Engineer: The target is a glutaredoxin-like protein: MKKVITMFTGNDCPRCAAAKVHLENIPAEFKEGVTLIEINVDKVEGARDALINQYKSNTLPTFVIEGHSEPLRGFDEHFGKIQEYIGL

The starting binder is a nanobody: QVQLVESGGGLVQAGGSLRLSCGASGTDIRYYDMGWYRQASGKQRELVASITLFGSTKYADSVKGRFTISRDNAKNTVYLQMNSLKPEDTAVYYCKAILYTISGSETYWGQGTQVTVSS

Here is the predicted structure of the unmutated complex.
Amino acid sequence: MKKVITMFTGNDCPRCAAAKVHLENIPAEFKEGVTLIEINVDKVEGARDALINQYKSNTLPTFVIEGHSEPLRGFDEHFGKIQEYIGL
Amino acid sequence: QVQLVESGGGLVQAGGSLRLSCGASGTDIRYYDMGWYRQASGKQRELVASITLFGSTKYADSVKGRFTISRDNAKNTVYLQMNSLKPEDTAVYYCKAILYTISGSETYWGQGTQVTVSS
Repeated sequence: MKKVITMFTGNDCPRCAAAKVHLENIPAEFKEGVTLIEINVDKVEGARDALINQYKSNTLPTFVIEGHSEPLRGFDEHFGKIQEYIGL
Repeated sequence: QVQLVESGGGLVQAGGSLRLSCGASGTDIRYYDMGWYRQASGKQRELVASITLFGSTKYADSVKGRFTISRDNAKNTVYLQMNSLKPEDTAVYYCKAILYTISGSETYWGQGTQVTVSS
């Protein structure tokens, strides 16, 4: 089963857009083992409540890596960890 | 590969009940929006019920109060409980799964299960 990274995003979120560009530019060979899920908290019913209450985050983007207990709040601060999980 | 397999269809008298199941393999439905659609002969496929990955549900007006969608992520299965069935509910019922990724959406359909409601 592929590794799963969930990215919480929102409408009008420049940091989310920038993170998506970086993640989309990762070479396809490294992404074959990973599913990069996007949950837009402004489009998916229940998503904002889950982000705040389940994942204890009020930051966009927030990343949840399957098997890790702590969400990654912000992209720039955690890009190295995300790259390492993907295998870069 | 992702596969969805519906079961539980059949022939039932008006006023009866059926429970449809949609078993998923090759993926974990925890990350998916799930839905049931139906298509009667000669008609377009229509949404019957949907349930988001967070448990929020929606129903077609024609089935509200009679049908209930639910999910059991541990069993990788989605259900449609159909009560007070009417001949108008006769259709092939399809399970749908949608995964939203940063690159777009991925949609999967089952093969369908026939539900026939006799008067």

How does it sit?

Analyst: Every structure and binding outcome here is computed, with nothing measured. Numbering runs sequentially along each chain, not by an antibody scheme.

In the binder's CDR3, the backbones of Y100 and I102 hydrogen-bond to those of target strand residues E38 and L36, while L99 rests against target I37. In CDR2, F54 nestles among target F8, I39, V44, G46, A47 and A50, flanked by the binder's L53 and S56. In CDR1, Y31 lies on target V4 and I37 and hydrogen-bonds to target E66, which also forms a salt bridge with the binder's R30.

Engineer: That is our working design, and mutations always refer to the binder. Take F54S/S56N/I102S. F54 fills its hydrophobic patch, S56 meets target E45, and I102 lies against target L23, E24 and L36. Is this an upgrade?

Analyst: No, it's a large predicted downgrade, with no reliable placement on the target. The serines remove much nonpolar surface, which probably leaves too little to anchor the loops.

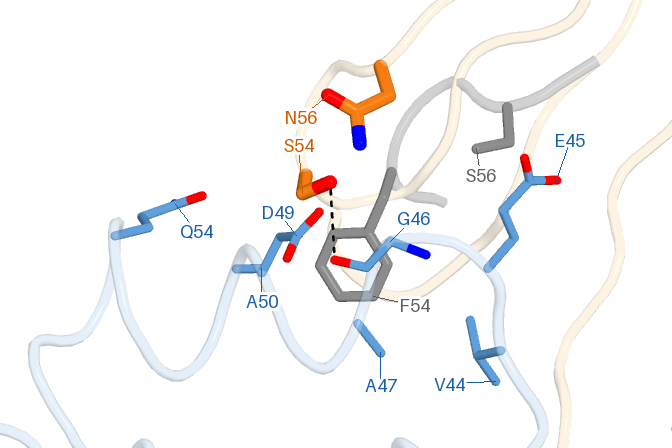
F54S/S56N near target V44, E45 and A47, with old side chains gray, new ones orange and target residues blue. Throughout, dashed lines are the polar contacts of just the one model drawn; only those that persist from model to model count as bonds in the text.

Engineer: Next, F54L/Y100D/T101N. Besides F54's patch, this involves Y100's backbone bond to target E38 and T101, which grazes target L36, I37 and E38. Is it a poorer binder?

Analyst: Yes, predicted to be much poorer. L54 reaches only target A47, so leucine seems unable to replace the ring. N101 remains peripheral and I102 gains contact with target E38. D100 keeps the backbone bond but may be repelled by that glutamate.

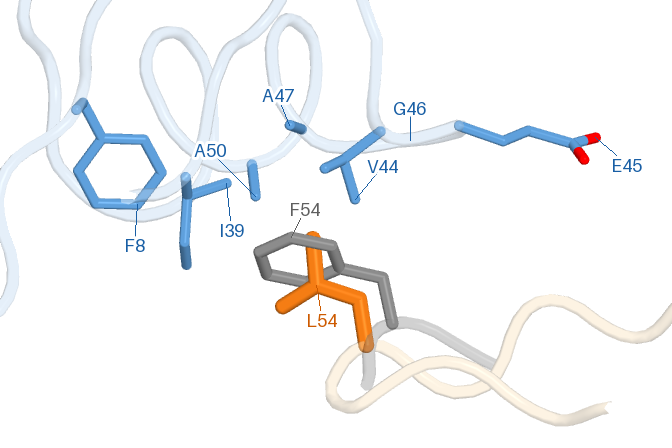
F54L beside target F8, I39, V44 and A47.

Engineer: In D28L/Y31M/F54Y/T101Y, D28 has no lasting contact and T101 very little, while Y31 holds target V4, I37 and E66, and F54 its patch. Better, worse or the same?

Analyst: Far worse in the prediction, and the docking is uncertain. Methionine lacks Y31's hydroxyl, while Y54 may push a hydroxyl into nonpolar surroundings.

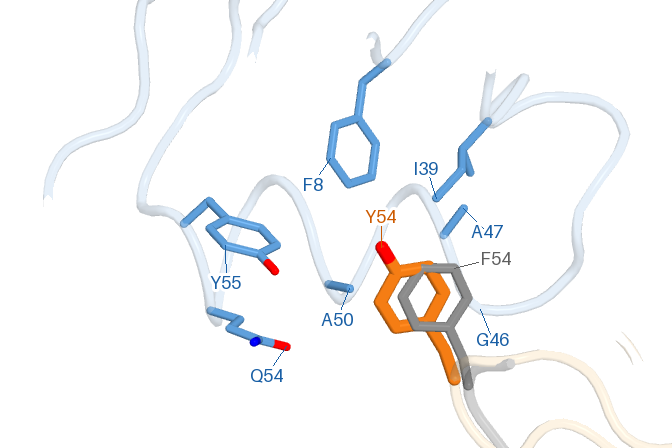
F54Y among target F8, I39, A47 and A50.

Engineer: Y31F/L53F/S56G/S103T alters Y31's link to target E66, L53 on target I39, S56 on target E45, and S103, which skims target E24. Is that favourable?

Analyst: No, it's computed to be strongly unfavourable, with no trustworthy binding arrangement. Phenylalanine cannot make Y31's hydrogen bond, though the other mutations could matter too.

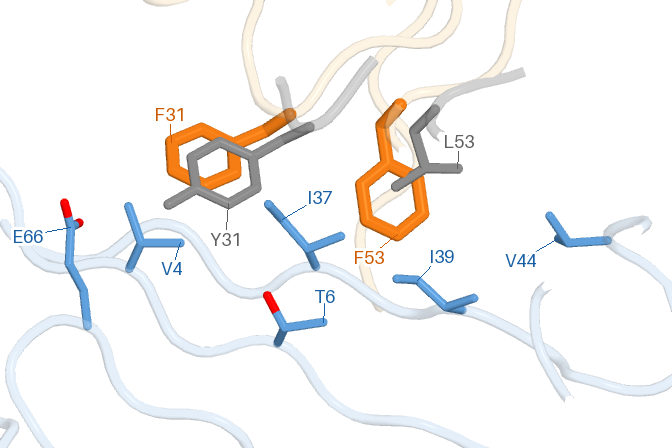
Y31F/L53F near target V4, I37, I39 and E66.

Engineer: Y31N/F54I/T101S/I102V changes both aromatic contacts, the peripheral T101, and I102 against target L36. Would binding be unaffected?

Analyst: No, predicted binding drops sharply and no clear complex emerges. Each side chain shrinks, so lost packing across the loops is a plausible cause.

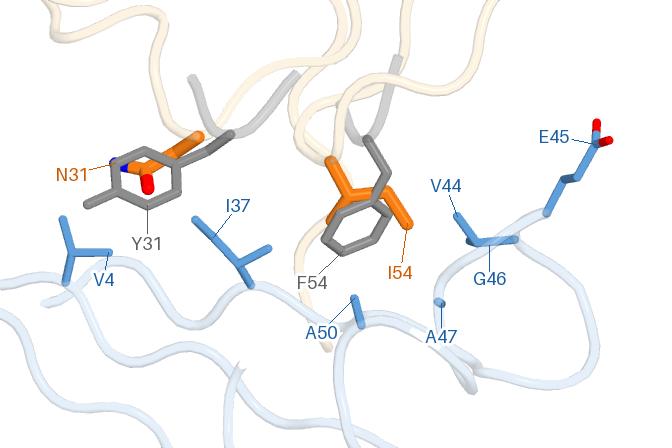
F54I/Y31N near target V4, I37, V44 and A47.

Engineer: With R30L/L53Y/Y100H, the old residues supply the salt bridge to target E66, contact with target I39 and the backbone bond to target E38. An upgrade?

Analyst: No, a predicted downgrade, though milder than the previous ones. Y53 and H100 keep those contacts, but uncharged L30 loses its hold, and F54 slips off target G46. The missing salt bridge is a likely contributor.

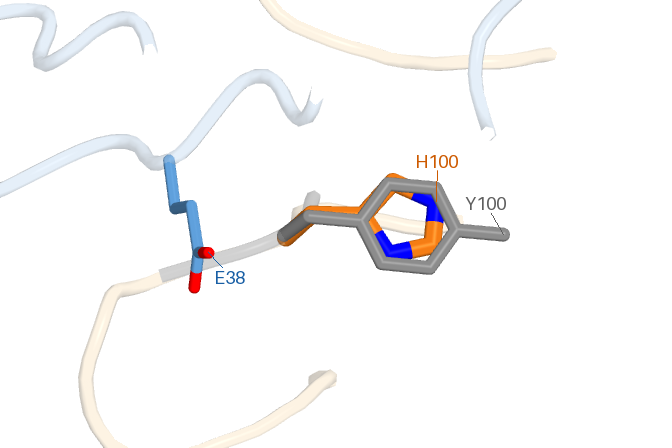
Y100H beside target E38.

Engineer: In T27I/F54S/T101L, T27 makes no regular contact, T101 only brushes the strand, and F54 sits among target I39, V44 and A47. A poorer binder?

Analyst: Yes, much poorer as modelled, without a dependable position. F54 is the only substantial contact replaced, making its ring the main suspect.

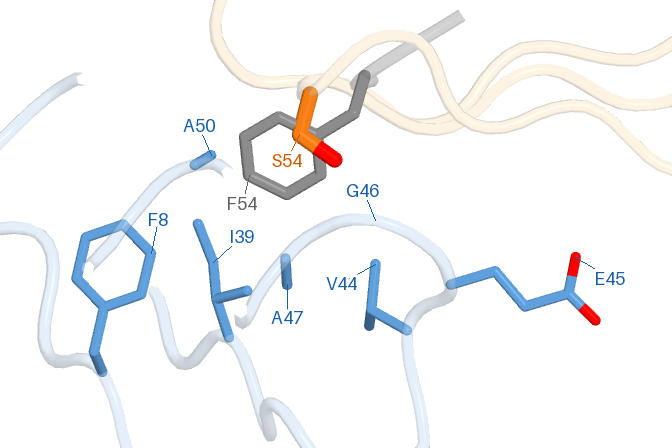
F54S beside target F8, I39, V44 and A47.

Engineer: For T52H/I102N/S103Y, T52 and S103 lightly touch target E45 and E24 respectively, and I102 covers target L23, E24 and L36. Better, worse or the same?

Analyst: Far worse by prediction, with the placement unresolved. Polar asparagine probably suits those leucines badly, and the new rings may add crowding.

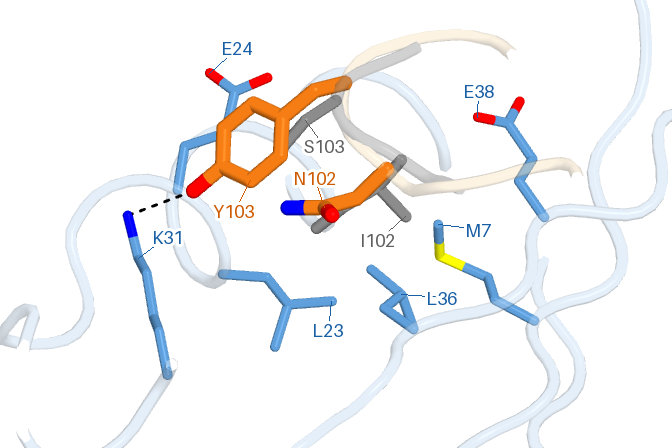
I102N/S103Y near target L23, E24 and L36.

Engineer: Y31H/T52H/S103K changes Y31, on target V4, I37 and E66, plus those same light contacts. Is it favourable?

Analyst: No, it's expected to be very unfavourable. H31 still covers target V4 and I37 but loses the hydrogen bond. H52 meets target V44, while F54 and S56 lose target G46 and E45 respectively. K103 also approaches target K31, where like charges may repel.

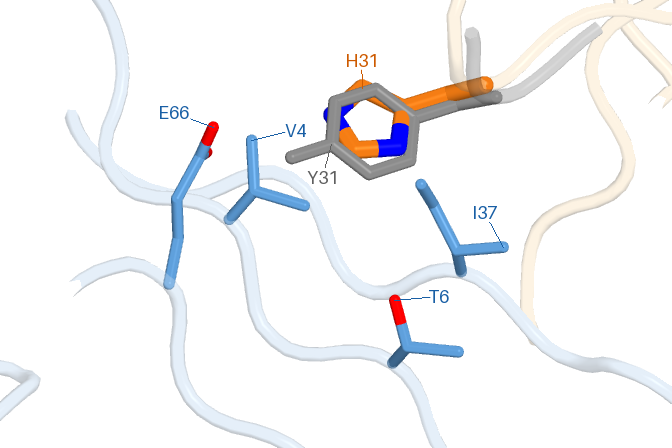
Y31H beside target V4, I37 and E66.

Engineer: Now T52N/Y100K/T101I. T52 grazes target E45, Y100 bonds to target E38 through the backbone, and T101 skims the strand. Would binding be unaffected?

Analyst: No, predicted binding rises, and this becomes the working design. N52 hydrogen-bonds to the backbone of target E45, I101 settles against target L36, and K100 keeps the backbone bond. A longer polar side chain and a more hydrophobic one seem to turn marginal contacts into useful ones, though no mutation is isolated.

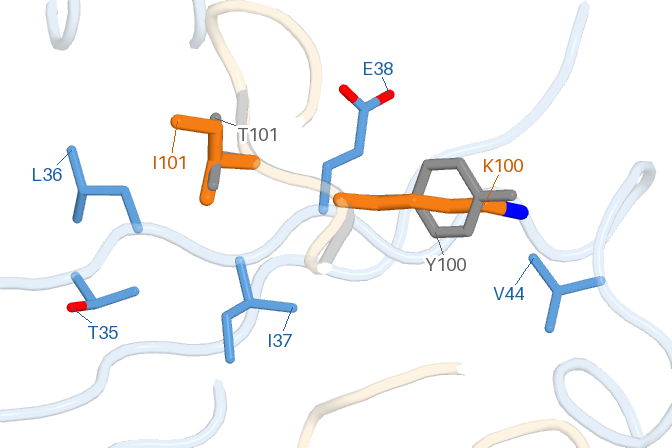
T101I/Y100K along target L36, I37 and E38.

Engineer: From there, try R30N/Y31W/I101Y/S103K. R30 and Y31 hold target E66, I101 rests on target L36, and S103 is near target E24. An upgrade?

Analyst: No, a steep predicted downgrade. W31 shifts to target T6, I37 and I39, Y101 moves to target T35, and K103 meets target E24. Neither N30 nor W31 bonds to target E66, which may outweigh the new packing.

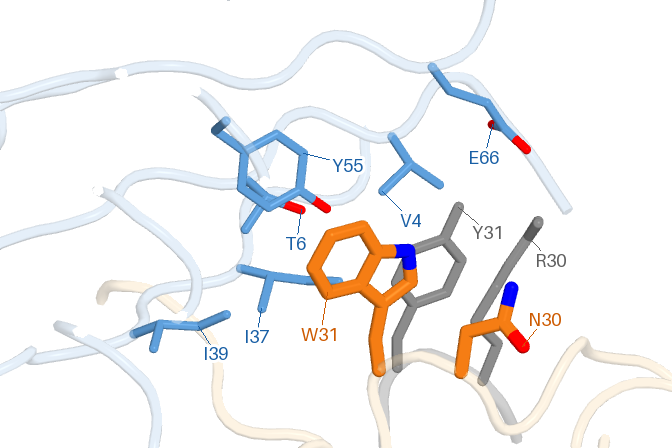
Y31W/R30N near target T6, I37, I39 and E66.

Engineer: In Y31W/L99P/I102Y, the old Y31 and L99 share target I37, and I102 pairs with target L36. A poorer binder?

Analyst: Yes, computed to be far poorer, with no convincing docking. Proline could distort CDR3 beside its backbone bonds, and the larger rings may not fit.

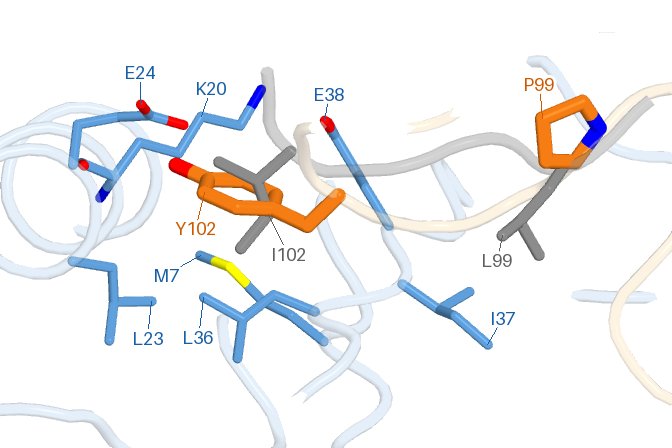
I102Y/L99P near target L23, L36 and I37, overlaid on the earlier design's pose.

Engineer: R30K/L53Q/S56A involves R30's salt bridge to target E66, L53 on target I39, and S56, which now hydrogen-bonds to target E45. Better, worse or the same?

Analyst: About the same in the prediction, so the working design stays. K30 preserves the salt bridge, Q53 only brushes target I39, and A56 touches target E45 without the hydrogen bond. These positions appear fairly tolerant.

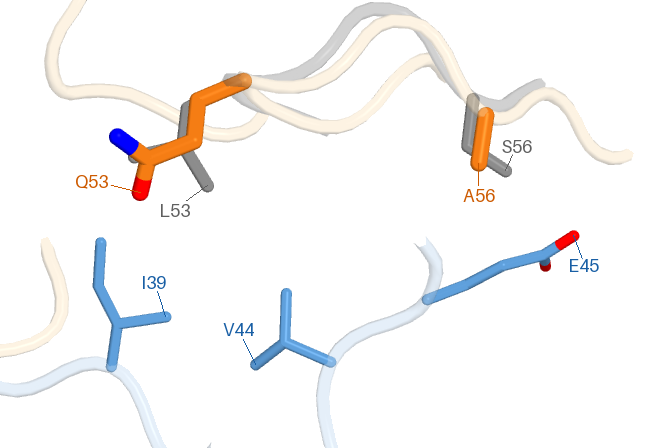
S56A/L53Q near target I39, V44 and E45.

Engineer: Y31F/F54A/I102T alters the contacts with target E66, the patch around target A47, and target L36. Is it favourable?

Analyst: No, it's modelled as highly unfavourable, and the binder finds no definite position. Removing a hydroxyl, a ring and some hydrophobic bulk probably loosens all the loops together.

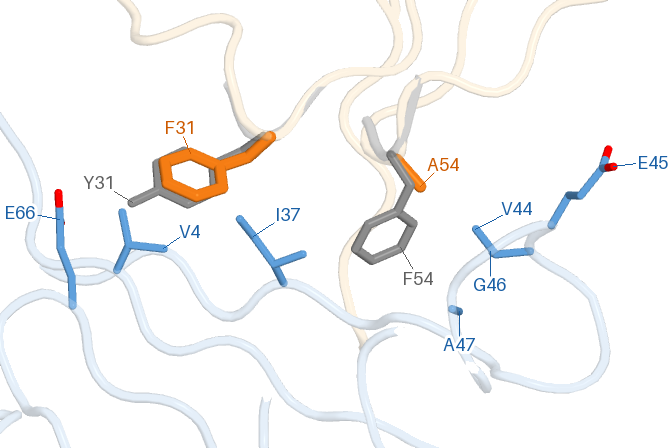
F54A/Y31F near target I37, V44, A47 and E66, overlaid on the earlier design's pose.

Engineer: In Y31F/N52T/K100Y, Y31 bonds to target E66, and N52 and K100 to the backbones of target E45 and E38. Would binding be unaffected?

Analyst: No, expected binding falls a long way. F31 keeps its packing and Y100 its backbone bond, but the hydrogen bonds from positions 31 and 52 vanish. That suggests both polar groups may matter, although the reversion at 100 could contribute.

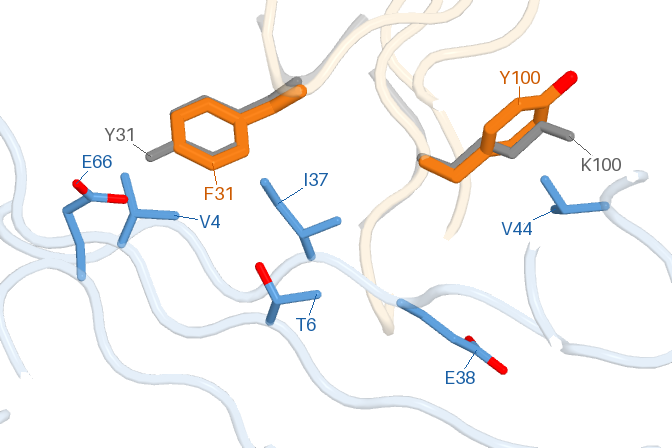
Y31F/K100Y near target V4, I37, E38 and E66.

Engineer: For R30K/D33T/L53R/S56F, R30 pairs with target E66, D33 has no consistent contact, L53 meets target I39, and S56 bonds to target E45. An upgrade?

Analyst: Yes, it's a predicted upgrade and the new working design. K30 keeps the salt bridge, T33 stays clear, and R53 still lies on target I39. F56 trades the hydrogen bond for packing against target E45 and G46, and K100 gains a salt bridge to target E38. Broader packing and a more positive binder plausibly suit this glutamate-rich surface, though the credit can't be divided.

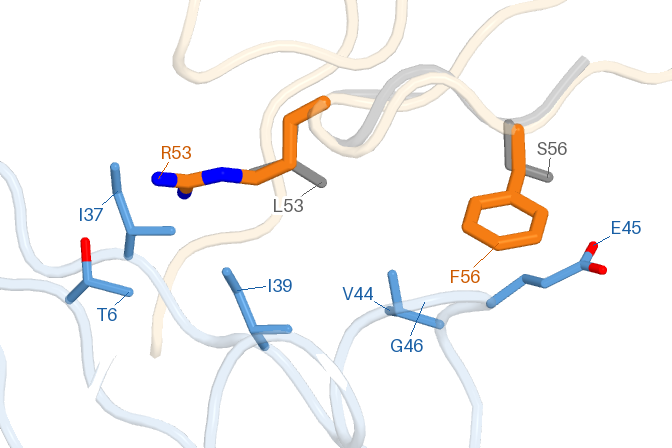
L53R/S56F near target I39, E45 and G46.

Engineer: Then K30R/N52E/F54I/I102K. K30 pairs with target E66, N52 bonds to target E45's backbone, F54 fills its patch, and I102 lies on target E24 and L36. A poorer binder?

Analyst: Yes, predicted to be far poorer, with no credible placement. Arginine served at 30 earlier, so the likelier causes are the missing ring, an acid beside target E45, and a charge against target L36.

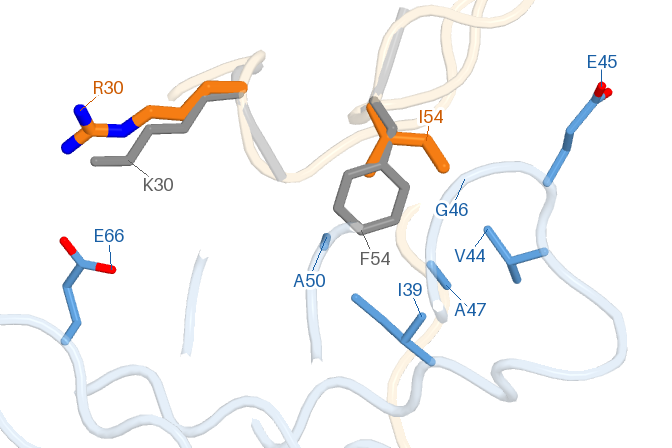
F54I/K30R near target V44, A47 and E66, overlaid on the earlier design's pose.

Engineer: Which design is best overall?

Analyst: The one carrying T52N/Y100K/T101I and R30K/D33T/L53R/S56F. It is predicted to bind far better than the start, with a confidently modelled interface.

Its sequence is: QVQLVESGGGLVQAGGSLRLSCGASGTDIKYYTMGWYRQASGKQRELVASINRFGFTKYADSVKGRFTISRDNAKNTVYLQMNSLKPEDTAVYYCKAILKIISGSETYWGQGTQVTVSS

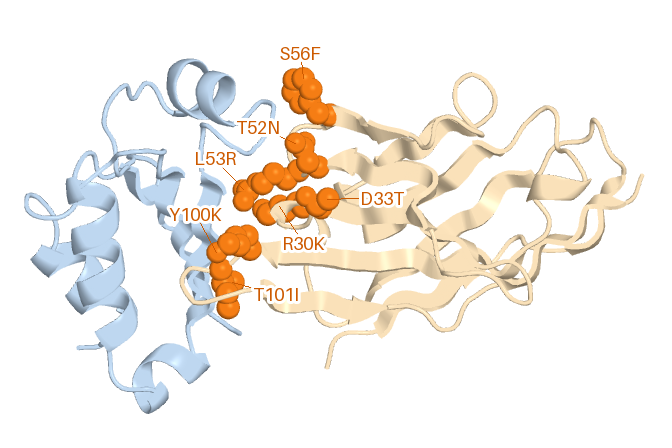
The final complex, with the target pale blue, the binder pale orange and side chains that differ from the start as orange spheres.

Engineer: What does this target want from a binder?

Analyst: The predictions favour keeping the binder's F54 in the patch around target I39, V44 and A47, Y31 with its hydroxyl on target E66, and I102 against target L36. Every round replacing any of these fares far worse, although always alongside other mutations.

They also favour CDR3 backbone pairing with the target strand, supported by hydrophobic L99 and I101, and positive side chains at binder positions 30 and 100 facing target E66 and E38. In CDR2, N52 offers a hydrogen bond and F56 extra packing, while position 53 is more permissive.

They argue against shrinking the hydrophobic anchors, giving up the bonds to target E66, putting proline in the pairing loop, or placing like charges together across the interface.